Designing a minibinder against a sorting domain protein from Epilithonimonas

A phenylalanine, the only aromatic residue of the binding site, lies among valines and an isoleucine on the strands of the target, a secretion system C-terminal sorting domain-containing protein from Epilithonimonas.

The target sequence, possibly one domain of the protein: MAIVKIFPNPVQDYVNIESEKNFIAYEIIDGSGKSILNKDFKSPKIDISNLKTGVYFIKLKSLSNETNVVKFIKK

The starting design, an 80-residue minibinder: QSARDLRFKSLEEMVEFIARLVRENFGDEEQAYYFRQLEEFSEEEDDEPAHLWVQLFLEAVFDTIEQRRKRAGKKKKKKQ

Computed backbone of the complex, before any changes:
Amino acid sequence: MAIVKIFPNPVQDYVNIESEKNFIAYEIIDGSGKSILNKDFKSPKIDISNLKTGVYFIKLKSLSNETNVVKFIKK
Amino acid sequence: QSARDLRFKSLEEMVEFIARLVRENFGDEEQAYYFRQLEEFSEEEDDEPAHLWVQLFLEAVFDTIEQRRKRAGKKKKKKQ
């Protein structure tokens, strides 16, 4: 059912991305709308241990240039 | 240039627009995915992260639809 799964949520250190899509890039946006990370997607496991507690969004760009966005809560 | 150029009077209006896009452009599995997210918007409080979330969601949906139209070979007419 889920096109993109993100877990755990809430998350402490590592966000895992599971999808049949092949992502090539990601961007993390904080709760105020500020872009705080923008990197190549090289691993489905993204280290967010340095982020402050709060609400975040991750925009994922696929090889076919489709975009998905998911919300996570950093604890 | 795309979903960013759209102006809405309310969060509810934006959600309704997204629901229409989803219904018209995706199959059952993707519709279930997107509608689950839309239900969350209806049940969340109106704070800045919730408003931003809905905006980002709309942009992602709109972008995906545009990219699929492009790949479907309907390139007789360029769109800006």
């Amino acid at each position: 059912m889920a096109i993109v799964k993100i877990f755990p949520n809430p998350v402490q250190d590592y966000v895992n991305i599971e999808s049949e899509k092949n992502f090539i890039a990601y961007e993390i946006i904080d709760g105020s709308g500020k872009s705080i990370l923008n990197k190549d997607f090289k691993s489905p496991k993204i280290d967010i241990s340095n982020l402050k507690t709060g609400v975040y969004f991750i925009k994922l760009k696929s090889l076919s240039n489709e975009t998905n966005v998911v919300k996570f809560i950093k604890k | 240039q795309s979903a960013r150029d759209l102006r809405f009077k309310s969060l509810e209006e934006m959600v309704e627009f997204i629901a229409r896009l989803v219904r018209e452009n995706f199959g059952d599995e993707e519709q279930a995915y997107y509608f689950r997210q839309l239900e969350e918007f209806s049940e969340e409080e109106d704070d800045e992260p919730a408003h931003l979330w809905v905006q980002l969601f709309l942009e992602a949906v709109f972008d995906t639809i545009e990219q699929r139209r492009k790949r479907a070979g309907k390139k007789k007419k360029k769109k800006q």

The binder's helix 3 runs across target Phe57 and Val69 toward Glu66, while helix 2 meets the target's N-terminus. Structures and outcomes alike come from comparing computer predictions, not from measurement. Each candidate mutates the binder, starting from the best design so far, and is judged against that design.

1. What does p.Glu40Asp + p.Leu52Val + p.Trp53Ala + p.Gln67Ala do to the starting design? The modelled interaction gets stronger. In helix 3, Ala53 keeps the tryptophan's contact with target Phe57 but gives up Val69, Val70 and Lys71, while Val52 adds target Ser32. Binder Gln37 now hydrogen-bonds to the backbone of target Val69, and binder Phe41 rests against that valine. Removing the bulky ring may let helix 2 approach, although no mutation is tested alone. All four are carried forward.

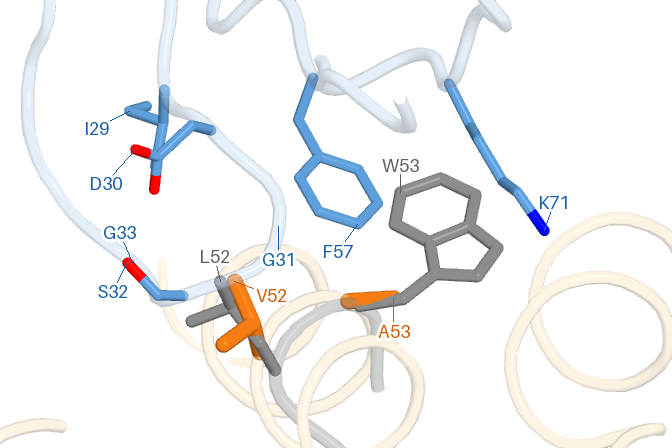
Mutations p.Leu52Val + p.Trp53Ala, with old side chains gray, new ones orange, and target residues including Ser32, Phe57 and Lys71 blue. Throughout, dashed lines are the polar contacts of just the one model drawn; only those that persist from model to model count as bonds in the text.

2. How does p.Ala53Pro + p.Leu56Phe + p.Ala67Val + p.Arg71Lys fare? It is predicted to destabilize the complex greatly and is dropped. Binder Leu56 lies against target Ile29, Phe57 and Val69, whereas phenylalanine meets only Ile29 and Gly33. Binder Val52 also leaves target Ser32 and Gly33. A poorly fitting ring, or a proline distorting helix 3, could be responsible.

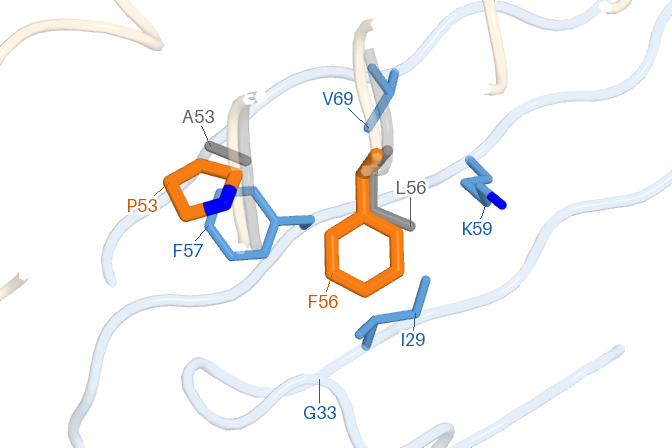
Mutations p.Ala53Pro + p.Leu56Phe beside target Ile29, Gly33, Phe57 and Val69.

3. What follows from p.Tyr34Leu + p.Glu48Arg + p.Ala60Met + p.Arg71Ala? The modelled interaction gets much weaker, so none is kept. In helix 2, residue 34 trades target Ile3 for Met1. In helix 3, Met60 adds target Met1 and Val69, and Ala71 loses the arginine's bonds to target Ser64 and Glu66. This candidate alone cannot apportion the cost.

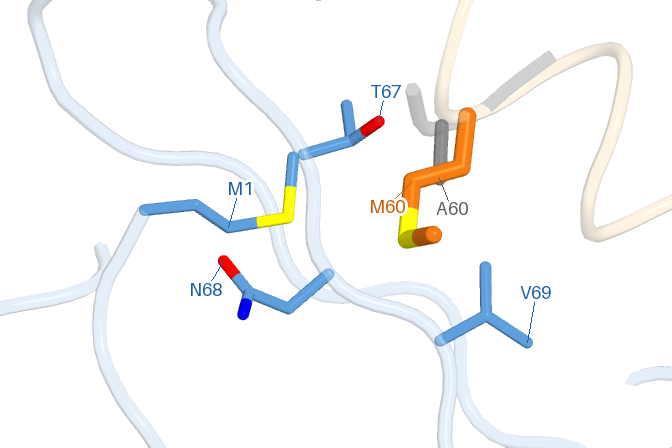
Mutation p.Ala60Met with target Met1, Thr67, Asn68 and Val69.

4. What does p.Ala60Met do alone? It is computed to be unfavorable, and Ala60 stays. The alanine sits against target Thr67 and Asn68. Methionine also reaches target Val69, but the binder's own Phe57 loses its contact there. The helix probably lies too close to this strand to house a long side chain comfortably.

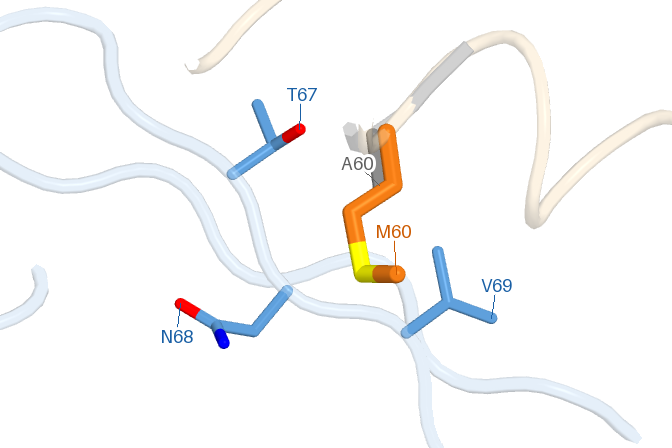
Mutation p.Ala60Met against target Thr67, Asn68 and Val69.

5. How does the complex respond to p.Tyr33Leu? The modelled interaction stays about the same, and tyrosine is retained. In helix 2, Tyr33 touches target Ala2 and Ile3 and hydrogen-bonds to the Val4 backbone. Leucine touches Met1 and Ile3 without that bond, while binder Glu30 gains one to the target Met1 backbone, which may compensate.

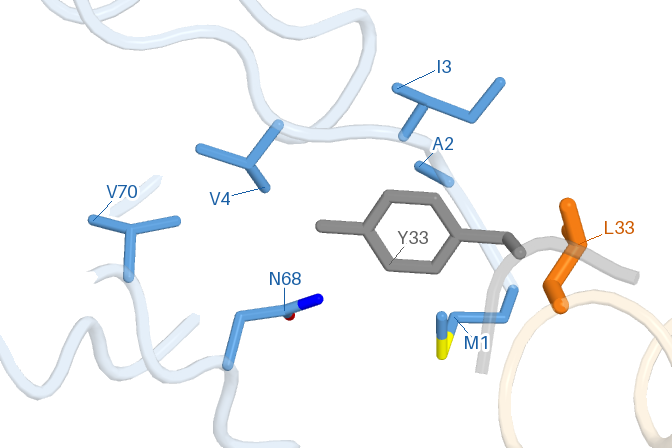
Mutation p.Tyr33Leu near target Met1, Ala2, Ile3 and Val4.

6. What comes of p.Tyr33Trp + p.Pro49Asn + p.Ala67Leu + p.Arg68Gln? The set is computed to be highly unfavorable and is discarded. Trp33 adds contact with target Val4 and Val70, but Gln68 in helix 3 lacks the arginine's salt bridge to target Glu66, and binder Gln37 loses its bond to target Val69. These polar losses may outweigh the extra packing.

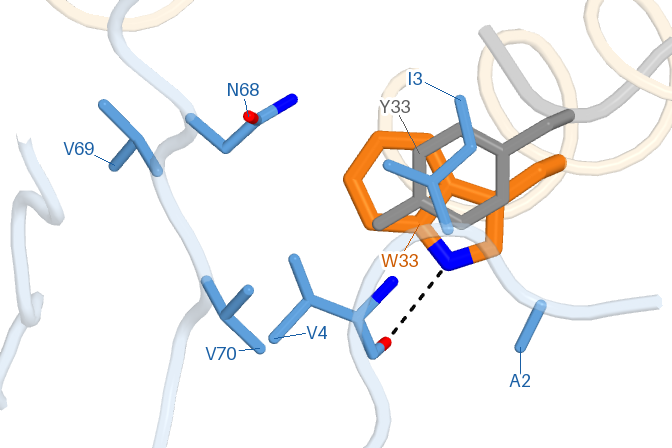
Mutation p.Tyr33Trp among target Ala2, Ile3, Val4 and Val70.

7. What is the effect of p.Gln37Asn? The modelled interaction gets weaker, so Gln37 remains. Asparagine has the same amide on a side chain one carbon shorter, apparently too short to span the gap from helix 2 to the backbone of target Val69. That hydrogen bond disappears, as does the one from binder Tyr33 to target Val4.

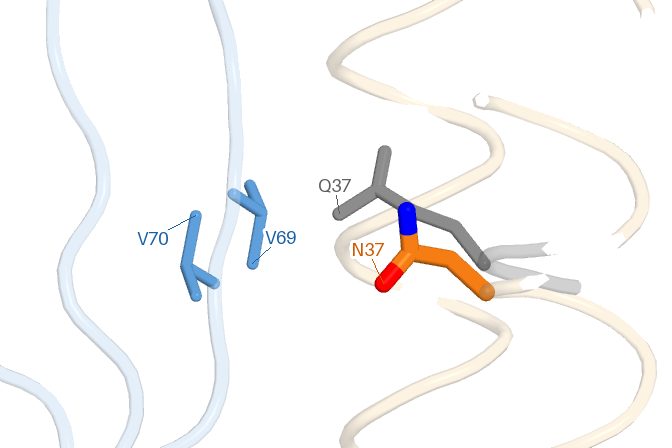
Mutation p.Gln37Asn with target Val69 and Val70.

8. Where does p.Tyr34Leu + p.Pro49Lys + p.Ala53Met + p.Arg71Ala lead? It is predicted to destabilize the complex severely and is set aside. Lys49 reaches target Val55 and Met53 adds target Lys71, but binder Leu56 parts from target Val69, and residue 34 again swaps target Ile3 for Met1. Disturbed packing on either helix could contribute.

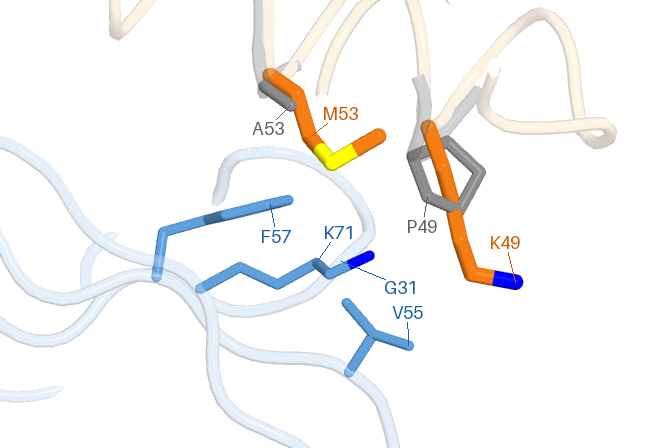
Mutations p.Pro49Lys + p.Ala53Met beside target Gly31, Val55, Phe57 and Lys71.

9. What about p.Arg71Ala by itself? It is computed to be roughly neutral and is not adopted. Alanine gives up a salt bridge to target Glu66 and a hydrogen bond to the target Ser64 backbone. These links late in helix 3 may be worth little because water competes for them and binder Arg68 already pairs with Glu66. The losses in candidates 3 and 8 therefore probably arise elsewhere.

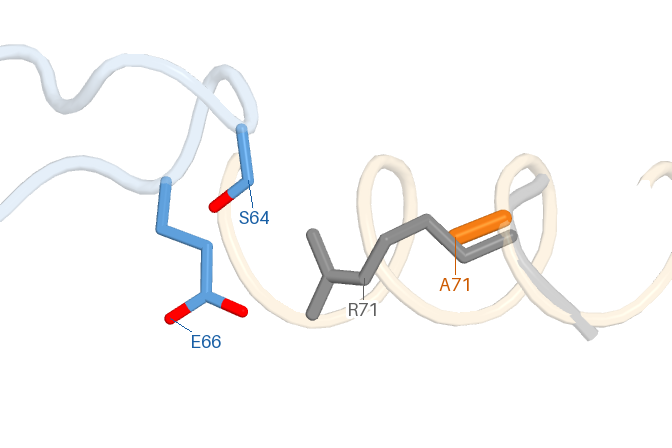
Mutation p.Arg71Ala near target Ser64 and Glu66.

10. How does p.Leu56Met + p.Phe57Met + p.Arg68His + p.Arg71Tyr compare? The modelled interaction gets weaker, and the best design so far stands. Met56 keeps the leucine's partners and adds target Lys59, but Met57 lets go of target Val69. His68 hydrogen-bonds to target Glu66, yet with both arginines gone that glutamate has no salt bridge, one plausible cost.

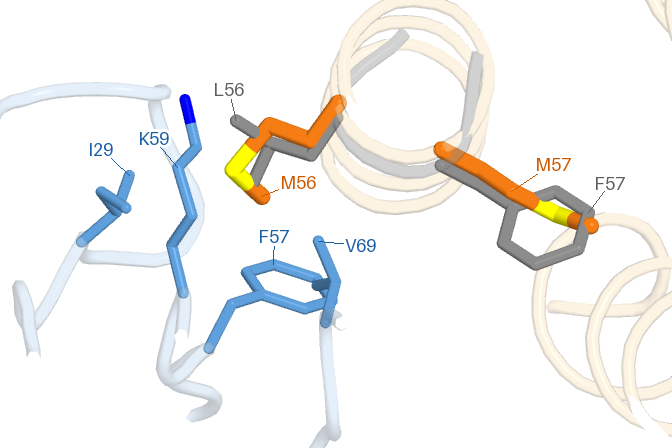
Mutations p.Leu56Met + p.Phe57Met facing target Ile29, Phe57, Lys59 and Val69.

11. What happens with p.Phe41Tyr + p.Pro49Leu + p.Val52Leu + p.Ala53Tyr? Predicted stability is essentially unchanged, and none is carried forward. Pro49 only grazes the target, whereas Leu49 settles against its Gly31, Val55 and Phe57. Tyr53 keeps target Phe57, but Tyr41 loses target Val69. Gains and losses may cancel, and a large residue at 53 seems tolerable in this setting.

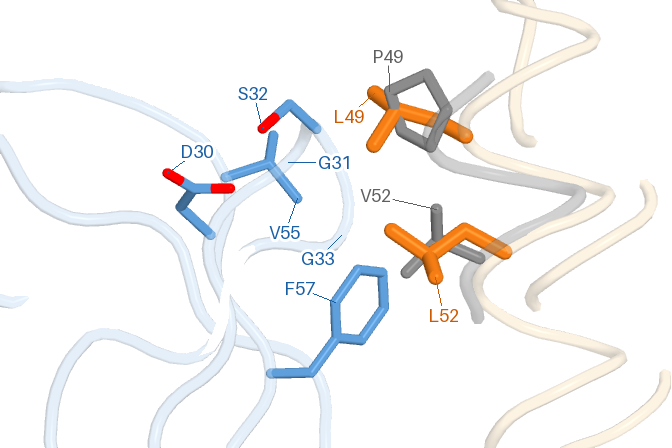
Mutations p.Pro49Leu + p.Val52Leu with target Gly31, Gly33, Val55 and Phe57.

12. How does p.Glu44Asp turn out? The modelled interaction holds about level, so Glu44 stays. Either acid in this binder loop only brushes target Lys71, which suggests that shortening the side chain while keeping its charge leaves little to gain or lose.

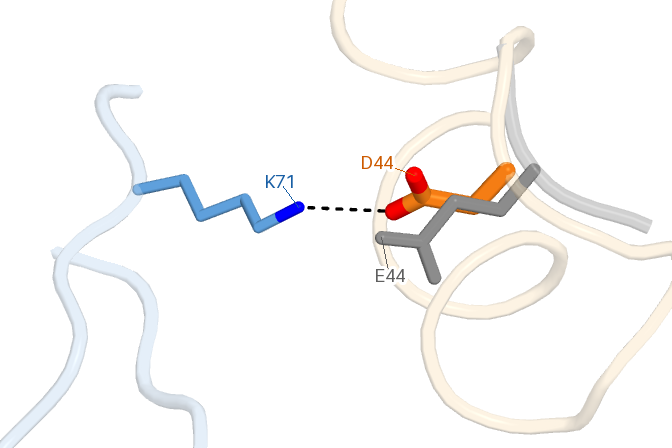
Mutation p.Glu44Asp next to target Lys71.

13. What results from p.Glu48Arg + p.Phe57Val + p.Ala60Met + p.Arg71Ala? The combination is computed to be strongly unfavorable and is rejected. Met60 again reaches target Val69, which binder Val57 does not touch. Arg48 meets target Ser32 just as the glutamate does. Both this candidate and candidate 3 carry that charge reversal and fare worse than p.Ala60Met alone, but its contacts offer no explanation.

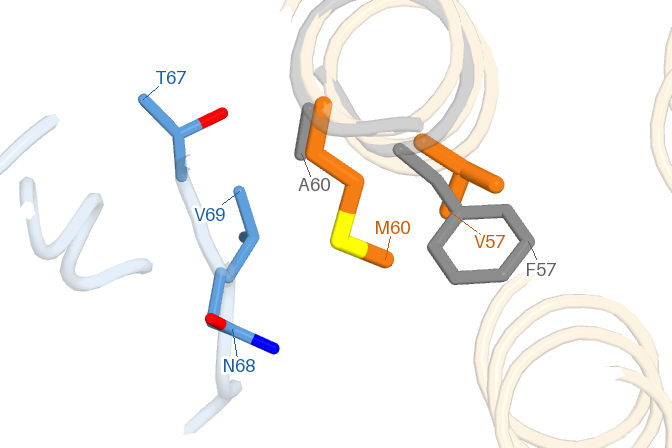
Mutations p.Phe57Val + p.Ala60Met along target Thr67, Asn68 and Val69.

14. What does p.Gln37Phe bring? It is predicted to destabilize the complex, and glutamine is kept. The ring cannot hydrogen-bond to the backbone of target Val69 and hardly meets that residue. Binder Phe41 also loses Val69, and binder Tyr33 its bond to target Val4. Hydrophobic bulk seems a poor substitute for a well-placed amide.

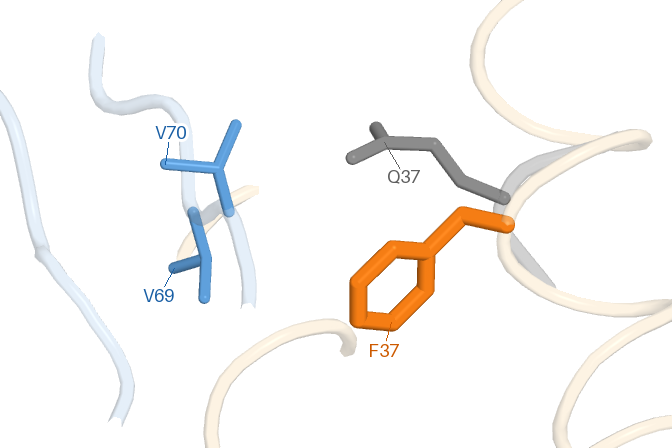
Mutation p.Gln37Phe beside target Val69 and Val70.

15. How does p.Phe41Met + p.Ala60Met + p.Arg71Ala + p.Lys78Ala perform? The modelled interaction gets weaker, and the set is dropped. Met41 preserves contact with target Val69, and residue 78 has no lasting target contact in either form. Met60 once more takes the place of binder Phe57 at Val69, so the outcome may largely reflect the effect seen in candidate 4.

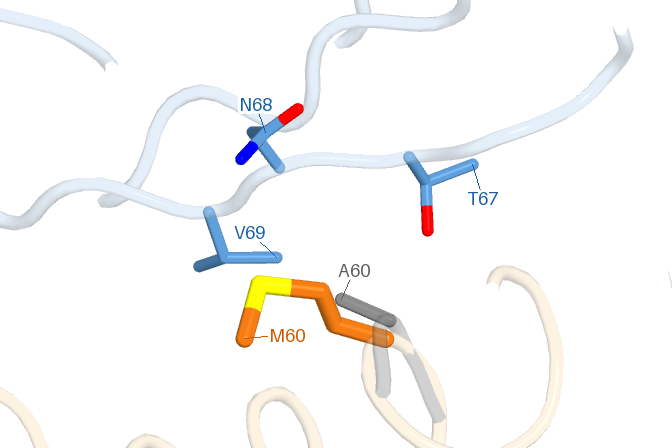
Mutation p.Ala60Met alongside target Thr67, Asn68 and Val69.

16. What is the outcome of p.Ala60Arg? It is computed to be very unfavorable, so alanine remains. The prediction gives no reliable placement for this binder, so its contacts cannot be read. As with methionine, a long side chain probably does not fit where Ala60 meets target Thr67 and Asn68.

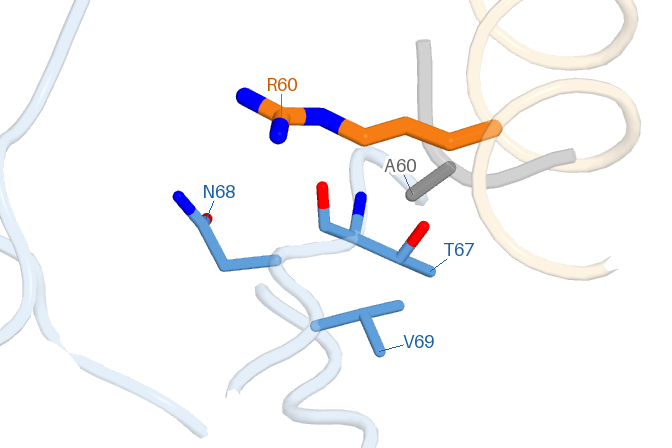
Mutation p.Ala60Arg with target Thr67, Asn68 and Val69.

17. How does p.Pro49Arg affect the design? It is predicted to stabilize the complex and is kept. Early in helix 3, proline only skims target Gly31 and Phe57, while arginine lies against both and against Val55. Binder Asp40 also gains a salt bridge to target Lys71. The arginine's long hydrocarbon stem may cover this patch while its charge stays in water. Leucine reaches the same residues in candidate 11 without net benefit, but like asparagine and lysine it is tried only alongside other mutations.

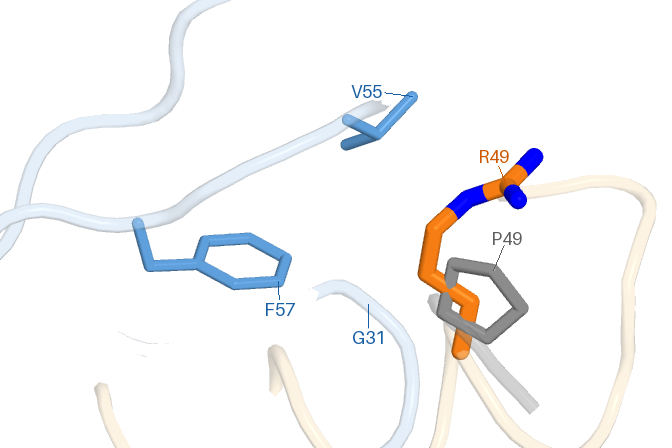
Mutation p.Pro49Arg against target Gly31, Val55 and Phe57.

The best design overall is candidate 17, which carries p.Glu40Asp + p.Pro49Arg + p.Leu52Val + p.Trp53Ala + p.Gln67Ala. Its modelled interaction is stronger than the starting design's, and its interface is predicted with confidence.

Its sequence: QSARDLRFKSLEEMVEFIARLVRENFGDEEQAYYFRQLEDFSEEEDDERAHVAVQLFLEAVFDTIEARRKRAGKKKKKKQ

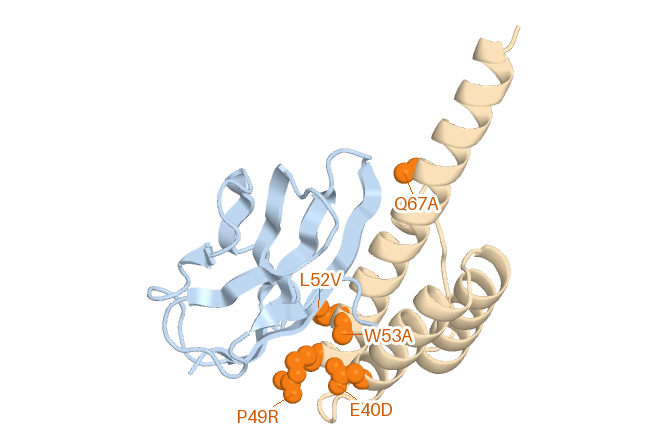
The whole final complex, with the target pale blue, the binder pale orange and side chains that differ from the start as orange spheres.

The predictions favor a helix 3 that covers the hydrophobic surface around target Phe57, using arginine at 49 and compact nonpolar residues in Val52, Ala53 and Leu56, though those three are never varied singly. Position 60 does best with a small alanine against the target strand. Beyond it, binder Thr64 hydrogen-bonds to the backbone of target Thr67, and a positive partner for target Glu66 appears useful, with Arg68 enough when Arg71 is absent.

On helix 2, they favor glutamine at 37, with the length and polarity to bond to the backbone of target Val69, and Phe41 packed alongside. Position 33 accepts tyrosine or leucine, and loop position 44 either acid. The clearest things to avoid are long side chains at 60 and a shorter or aromatic replacement at 37. Proline at 53, phenylalanine at 56, leucine at 34 and arginine at 48 also merit caution, although they appear only in combinations computed to be unfavorable.